The target is a bacterial DUF7660 domain-containing protein, possibly a single domain of it: MRELTAQVNNISSREDFIKFLSALLADLQADRSAWENNTLDKYLGGIKSWTEDMNGYYVNMGKPTPENVNWRVFAEILMAATIYE

The starting binder is a 123-residue nanobody: EVQLVESGGGLVQPGGSLRLSCAASGFTISGYGMSWVRQAPGKGLEWIGRILAFGRALYNPSLKSLVTISRDNSKNTLYLQMNSLRAEDTATYYCARPKRYMGSATLESLAYWGQGTTVTVSS

Structure prediction before any mutation:
Amino acid sequence: MRELTAQVNNISSREDFIKFLSALLADLQADRSAWENNTLDKYLGGIKSWTEDMNGYYVNMGKPTPENVNWRVFAEILMAATIYE
Amino acid sequence: EVQLVESGGGLVQPGGSLRLSCAASGFTISGYGMSWVRQAPGKGLEWIGRILAFGRALYNPSLKSLVTISRDNSKNTLYLQMNSLRAEDTATYYCARPKRYMGSATLESLAYWGQGTTVTVSS
Repeated sequence: MRELTAQVNNISSREDFIKFLSALLADLQADRSAWENNTLDKYLGGIKSWTEDMNGYYVNMGKPTPENVNWRVFAEILMAATIYE
Repeated sequence: EVQLVESGGGLVQPGGSLRLSCAASGFTISGYGMSWVRQAPGKGLEWIGRILAFGRALYNPSLKSLVTISRDNSKNTLYLQMNSLRAEDTATYYCARPKRYMGSATLESLAYWGQGTTVTVSS
């Protein structure tokens, strides 16, 4: 989980994003119970809630709020959706 | 050391209002979901509501019209505003935080609790 956060911060390409997805899938497979949102309904709900609230995350981290979705922002949504409600 | 200290409890008349505070230390409340929970004398825990790490508050439907949860990140403090208080609102009120950053703060996820502040609603 913490290692995934560091990986997401370095995503800049489609290939980086694909590697992230492999790591995310392996994380779920290694310990499904560590994901608060570990069913499809919960995970999609997490994607929705994070997308609604994500500007607050960027402000909290001192980062520019993204205007568009790039590979890193997409990965941030997918990672946050594992826990955010 | 994570610590939560509730304050602002006391005696209040029916129909009155009260604001409880939860001062946090050992962590920064920004980025954590947090909850208010109460326990009436001789009763179990009743979840009041929670505030999402970066979003708005969610409430127990039976209490939604009576309470408001807010936070002030600059003071590292969580608040519970209660209005139109009734005798049945007499309880010890706790703030609590989940173990994980960005955690949902559902009742079962709460790991760090304050000692509580007592509210008595009586004529």

The site combines the target's helical residues, including S49, W50, E52, D53, G56, Y57, N60 and I83, with its loop residues E36, Y84 and E85. Numbering is sequential along each chain, with no antibody scheme. All structures and binding effects are computed rather than measured. Each step makes one replacement in the parent, meaning the best binder so far.

## Step 1: S30R

Variant S30R is predicted to be a severely compromised binder. In CDR1, S30 hydrogen-bonds to target N60. With arginine, no reliable pose emerges, perhaps because the long side chain cannot fit where serine does. Serine stays.

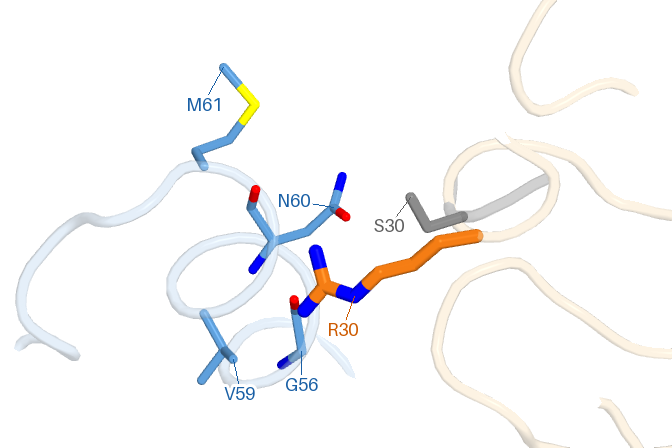
S30R laid onto the parent's pose, with the old side chain gray, the new one orange, and target G56, V59, N60 and M61 blue. The close-ups each come from a single predicted structure, whose polar contacts are dashed; a bond that most other predictions lack is treated as absent in the text.

## Step 2: L52R

Here L52R greatly raises predicted binding. Leucine at this CDR2 position simply rests against target E85. Arginine keeps that contact, packs against target S49 and Y84, hydrogen-bonds to S49, and forms salt bridges with target E52 and D53. Its reach and positive tip appear well matched to this acidic patch. The variant becomes the parent.

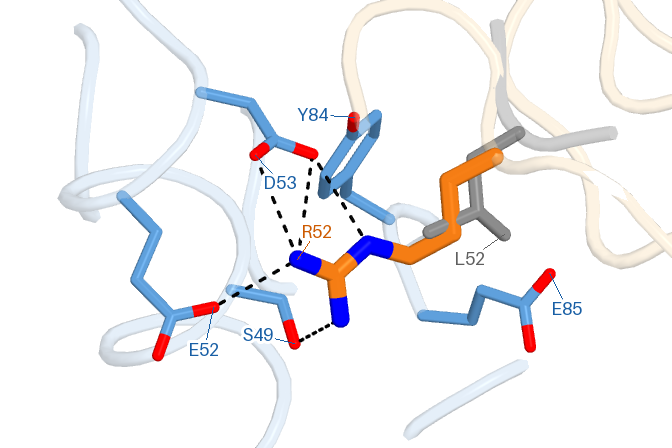
L52R with target S49, E52, D53, Y84 and E85.

## Step 3: F54N

Think of F54N as a major downgrade to modelled binding. The CDR2 phenylalanine lies against target W50, G56, Y57, N60 and Y84, with a backbone hydrogen bond to Y84. Small, polar asparagine probably cannot cover this aromatic-rich surface, and the variant cannot be placed with confidence.

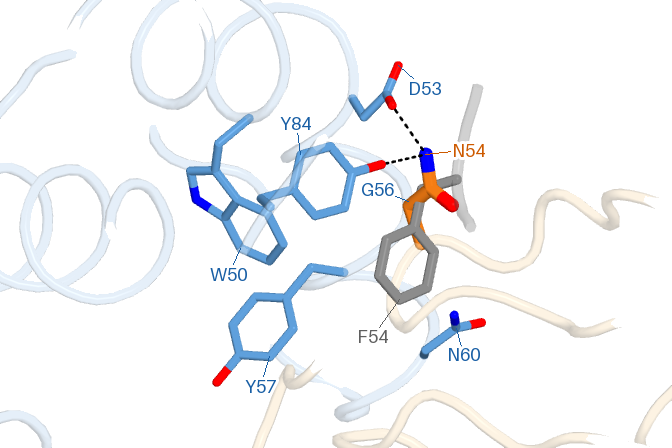
F54N with target W50, G56, Y57, N60 and Y84.

## Step 4: R100S

With R100S in place, predicted binding is about the same as for the parent. In CDR3, R100 hydrogen-bonds to the backbone of target A34 and leans on target I83, whereas serine only grazes the target's E36 and I83. Those arginine contacts seem to contribute little, but with no gain the parent keeps R100.

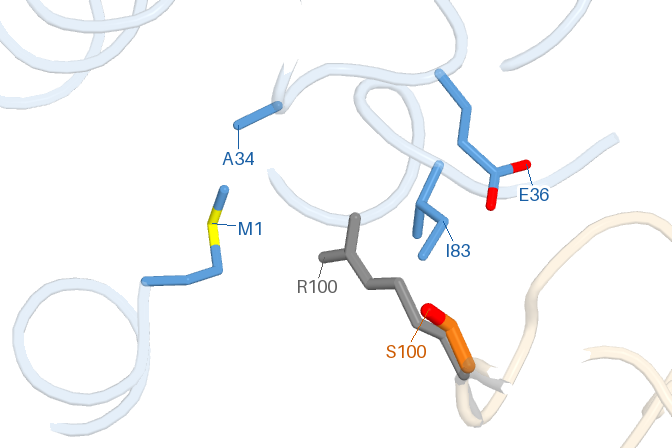
R100S with target A34, E36 and I83.

## Step 5: R52I

Once R52I is introduced, the binder is expected to become far weaker. Isoleucine cannot reproduce arginine's salt bridges to target E52 and D53 or its hydrogen bond to target S49, which may explain why no convincing pose is found.

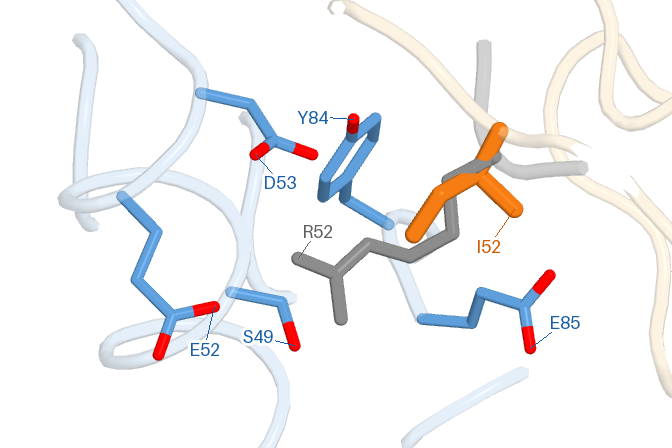
R52I laid onto the parent's pose, beside target S49, E52 and D53.

## Step 6: G103K

As I read the prediction, G103K is a non-event for binding. The CDR3 glycine scarcely meets target E36 and I83, while lysine packs against both and forms a salt bridge with E36. The cost of ordering and desolvating lysine may cancel the benefit. Glycine stays.

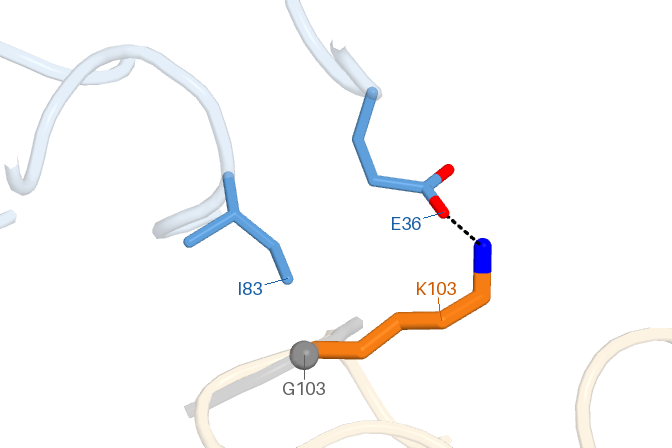
G103K with target E36 and I83.

## Step 7: G55L

Variant G55L is modelled as a badly compromised binder. In the parent's CDR2, G55 only brushes target D53 and Y84, yet leucine leaves the pose uncertain. Glycine may be needed for its small size or for a backbone turn that other residues adopt poorly.

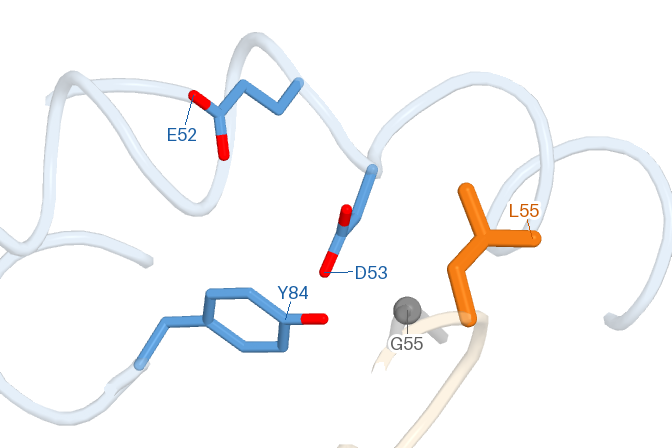
G55L with target E52, D53 and Y84.

## Step 8: R52M

Here R52M sharply lowers computed binding. Methionine still lies against target Y84 and E85, and binder S104 gains a hydrogen bond to E85, but the links to target S49, E52 and D53 disappear. A long side chain without the charged tip appears insufficient.

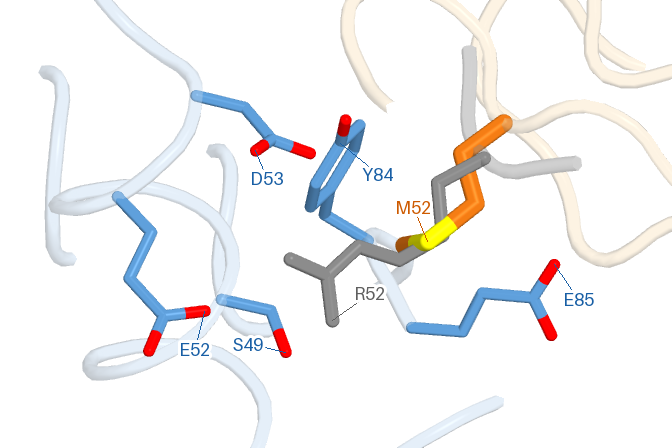
R52M with target S49, E52, D53, Y84 and E85.

## Step 9: A53Y

Think of A53Y as a steep downgrade to predicted binding. This CDR2 alanine makes only a glancing contact with target Y84. Tyrosine yields no trustworthy pose, possibly because its ring disturbs the neighboring binder residues R52 and F54.

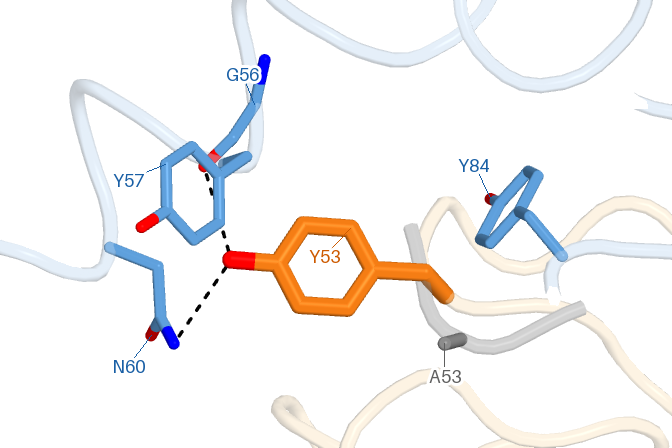
A53Y with target G56, Y57, N60 and Y84.

## Step 10: A53L

With A53L in place, modelled binding is much weaker than for the parent. Alanine's light touch on target Y84 again gives way to an uncertain pose. Since aliphatic and aromatic replacements both fare poorly, bulk is the likely problem.

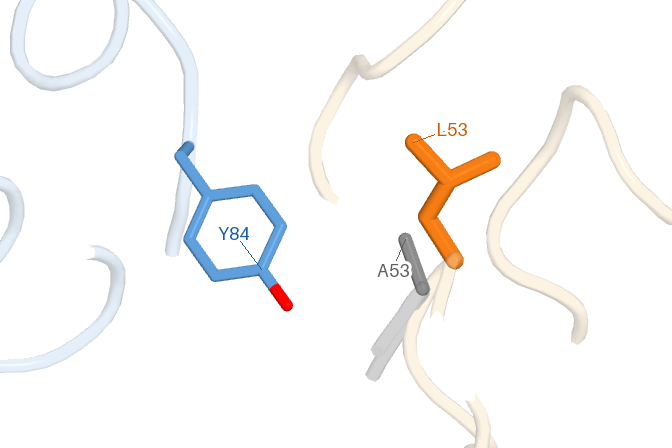
A53L with target Y84.

## Step 11: F54L

Once F54L is introduced, the binder is predicted to become weaker. Leucine preserves most of the ring's contacts but trades target N60 for target D53, and binder M102 stops packing against target I83. Hydrophobic bulk seems to substitute partly for the ring, as the penalty is smaller than with asparagine.

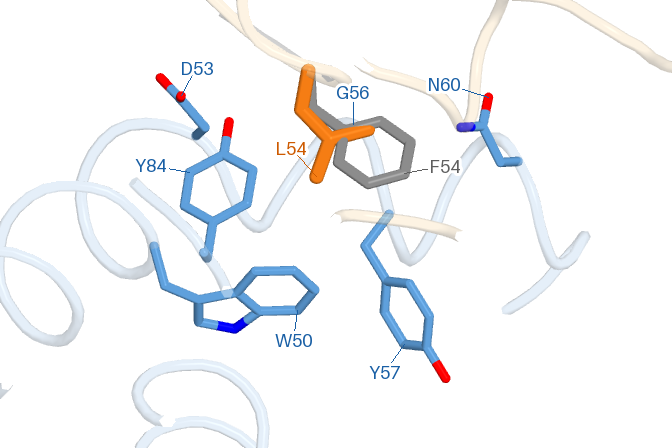
F54L with target W50, D53, G56, Y57, N60 and Y84.

## Step 12: R52S

The way I see it, R52S is a heavy loss for predicted binding. Serine hydrogen-bonds to target D53 and Y84, and binder S104 gains a hydrogen bond to target E85. However, arginine's salt bridges and packing vanish, as does the packing of binder M102 on target I83. Neutral hydrogen bonds apparently cannot make up the difference.

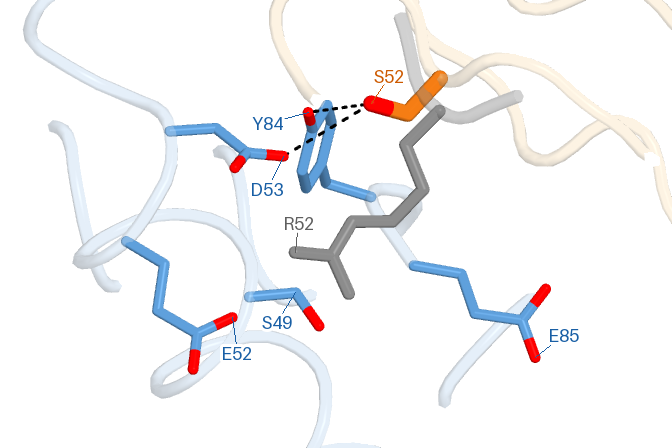
R52S with target S49, E52, D53, Y84 and E85.

## Step 13: S109L

Variant S109L is predicted to be an improved binder. The CDR3 serine has no consistent target contact, and leucine only skims target E36, so direct contacts do not explain the gain. Binder S104 acquires a hydrogen bond to target E85, suggesting that leucine may help position the loop, though that bond also appears in the unfavorable R52M and R52S variants. The new parent carries L52R and S109L.

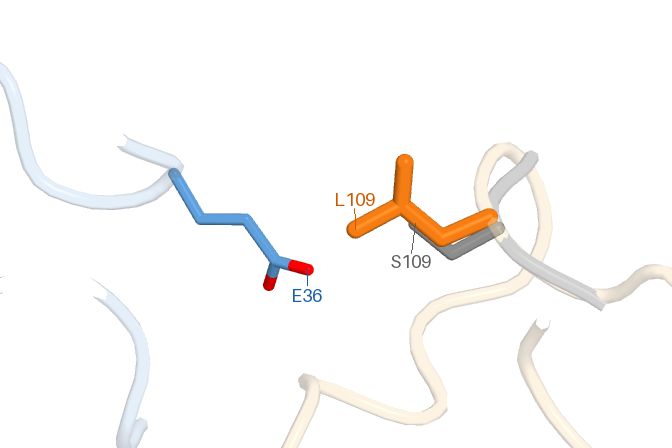
S109L with target E36.

## Step 14: G55I

Here G55I greatly lowers expected binding. Isoleucine presses against target D53, where glycine only brushes that residue and target Y84. Together with G55L, this suggests that room or backbone freedom matters more here than added contact.

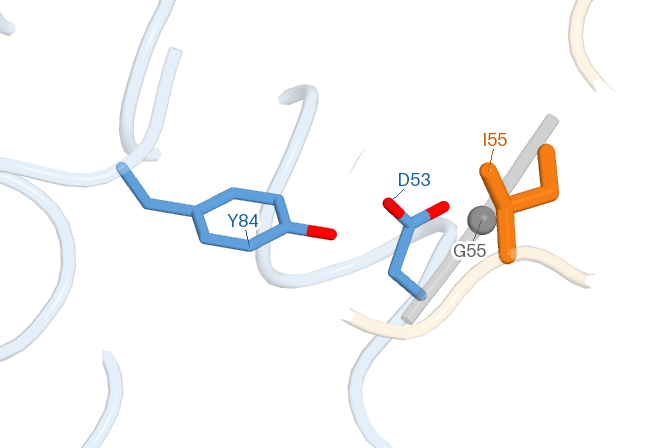
G55I with target D53 and Y84.

## Step 15: G103T

Think of G103T as a large downgrade to computed binding. Threonine turns glycine's faint contact with target I83 into packing, but binder R100 loses its own packing there, and binder S104 loses a backbone hydrogen bond to target E36. Because the larger lysine is tolerated in the earlier parent, size alone is an unlikely cause. Branching next to the backbone may distort the loop.

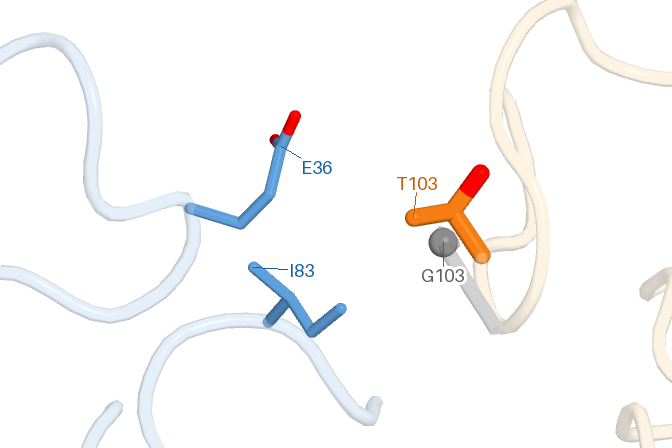
G103T with target E36 and I83.

## Step 16: R52E

With R52E in place, predicted binding is far weaker than for the parent. Glutamate puts a negative charge where arginine pairs with target E52 and D53. No dependable pose results, which is consistent with both lost attraction and added repulsion.

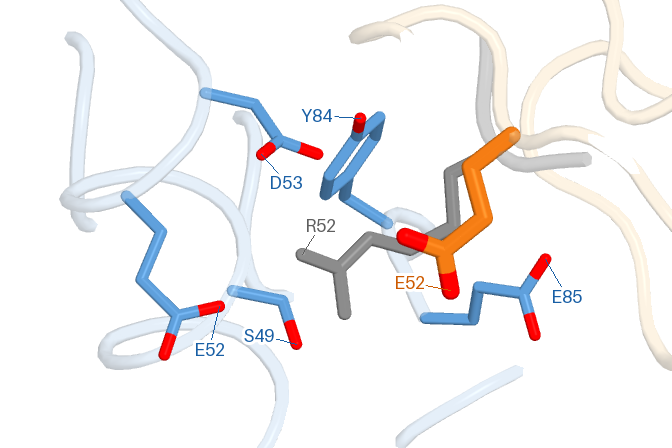
R52E laid onto the parent's pose, beside target S49, E52 and D53.

## Step 17: F54Y

Once F54Y is introduced, the binder is modelled as weaker. Tyrosine retains the contacts with target W50, G56, Y57 and N60 and the backbone hydrogen bond to target Y84, but no longer packs against Y84. The added hydroxyl may shift how the ring sits.

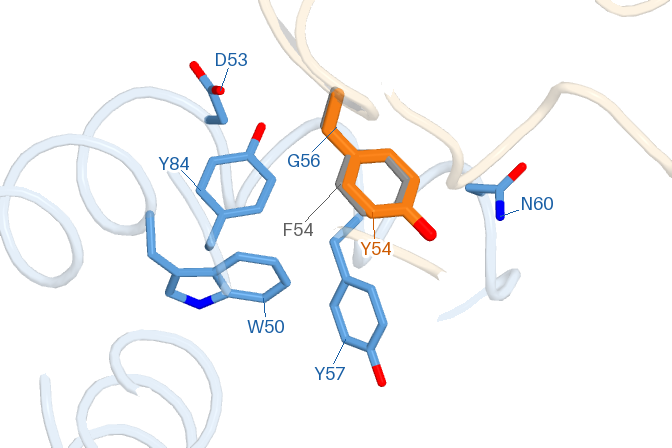
F54Y with target W50, G56, Y57, N60 and Y84.

## Step 18: F54L

On my reading, F54L, now made alongside S109L, is again a loss for predicted binding. Leucine once more exchanges target N60 for target D53. This time binder M102 gains packing against target Y84, while binder S30 loses its hydrogen bond to N60. The same outcome in two parents supports a preference for the phenyl ring.

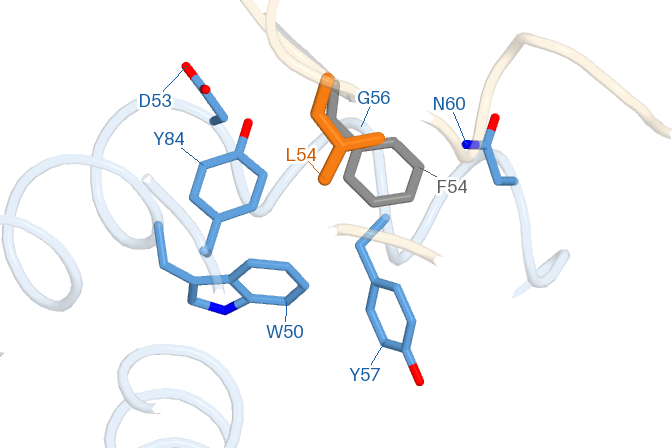
F54L with target W50, D53, G56, Y57, N60 and Y84.

## The final design

The best design carries L52R and S109L: EVQLVESGGGLVQPGGSLRLSCAASGFTISGYGMSWVRQAPGKGLEWIGRIRAFGRALYNPSLKSLVTISRDNSKNTLYLQMNSLRAEDTATYYCARPKRYMGSATLELLAYWGQGTTVTVSS

It is predicted to bind far better than the starting binder, with moderate confidence in the modelled interface.

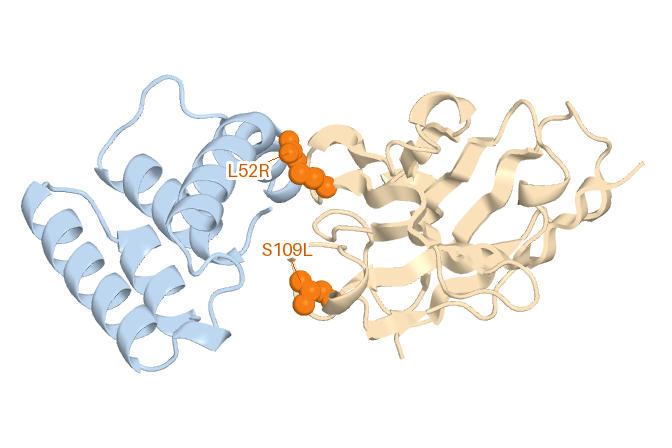
The final complex, with the target pale blue, the binder pale orange, and the L52R and S109L side chains as orange spheres.

## What this target wants

The predictions favor an interface built around the binder's CDR2: arginine at 52 to reach target S49, E52 and D53, and phenylalanine at 54 to cover the surface around target W50, Y57 and Y84. Beside these anchors, they favor keeping binder A53 and G55 small, and in CDR1 they prefer serine to arginine at 30.

In CDR3, leucine is favored over serine at 109, position 100 accepts serine, and position 103 tolerates lysine but not threonine. Binder R50, M102 and S104 also contact the target, although no replacement tests them. The predictions argue against removing or reversing the charge at binder position 52, altering the phenyl ring at 54, or adding bulk at 53 or 55 just because those residues make little contact.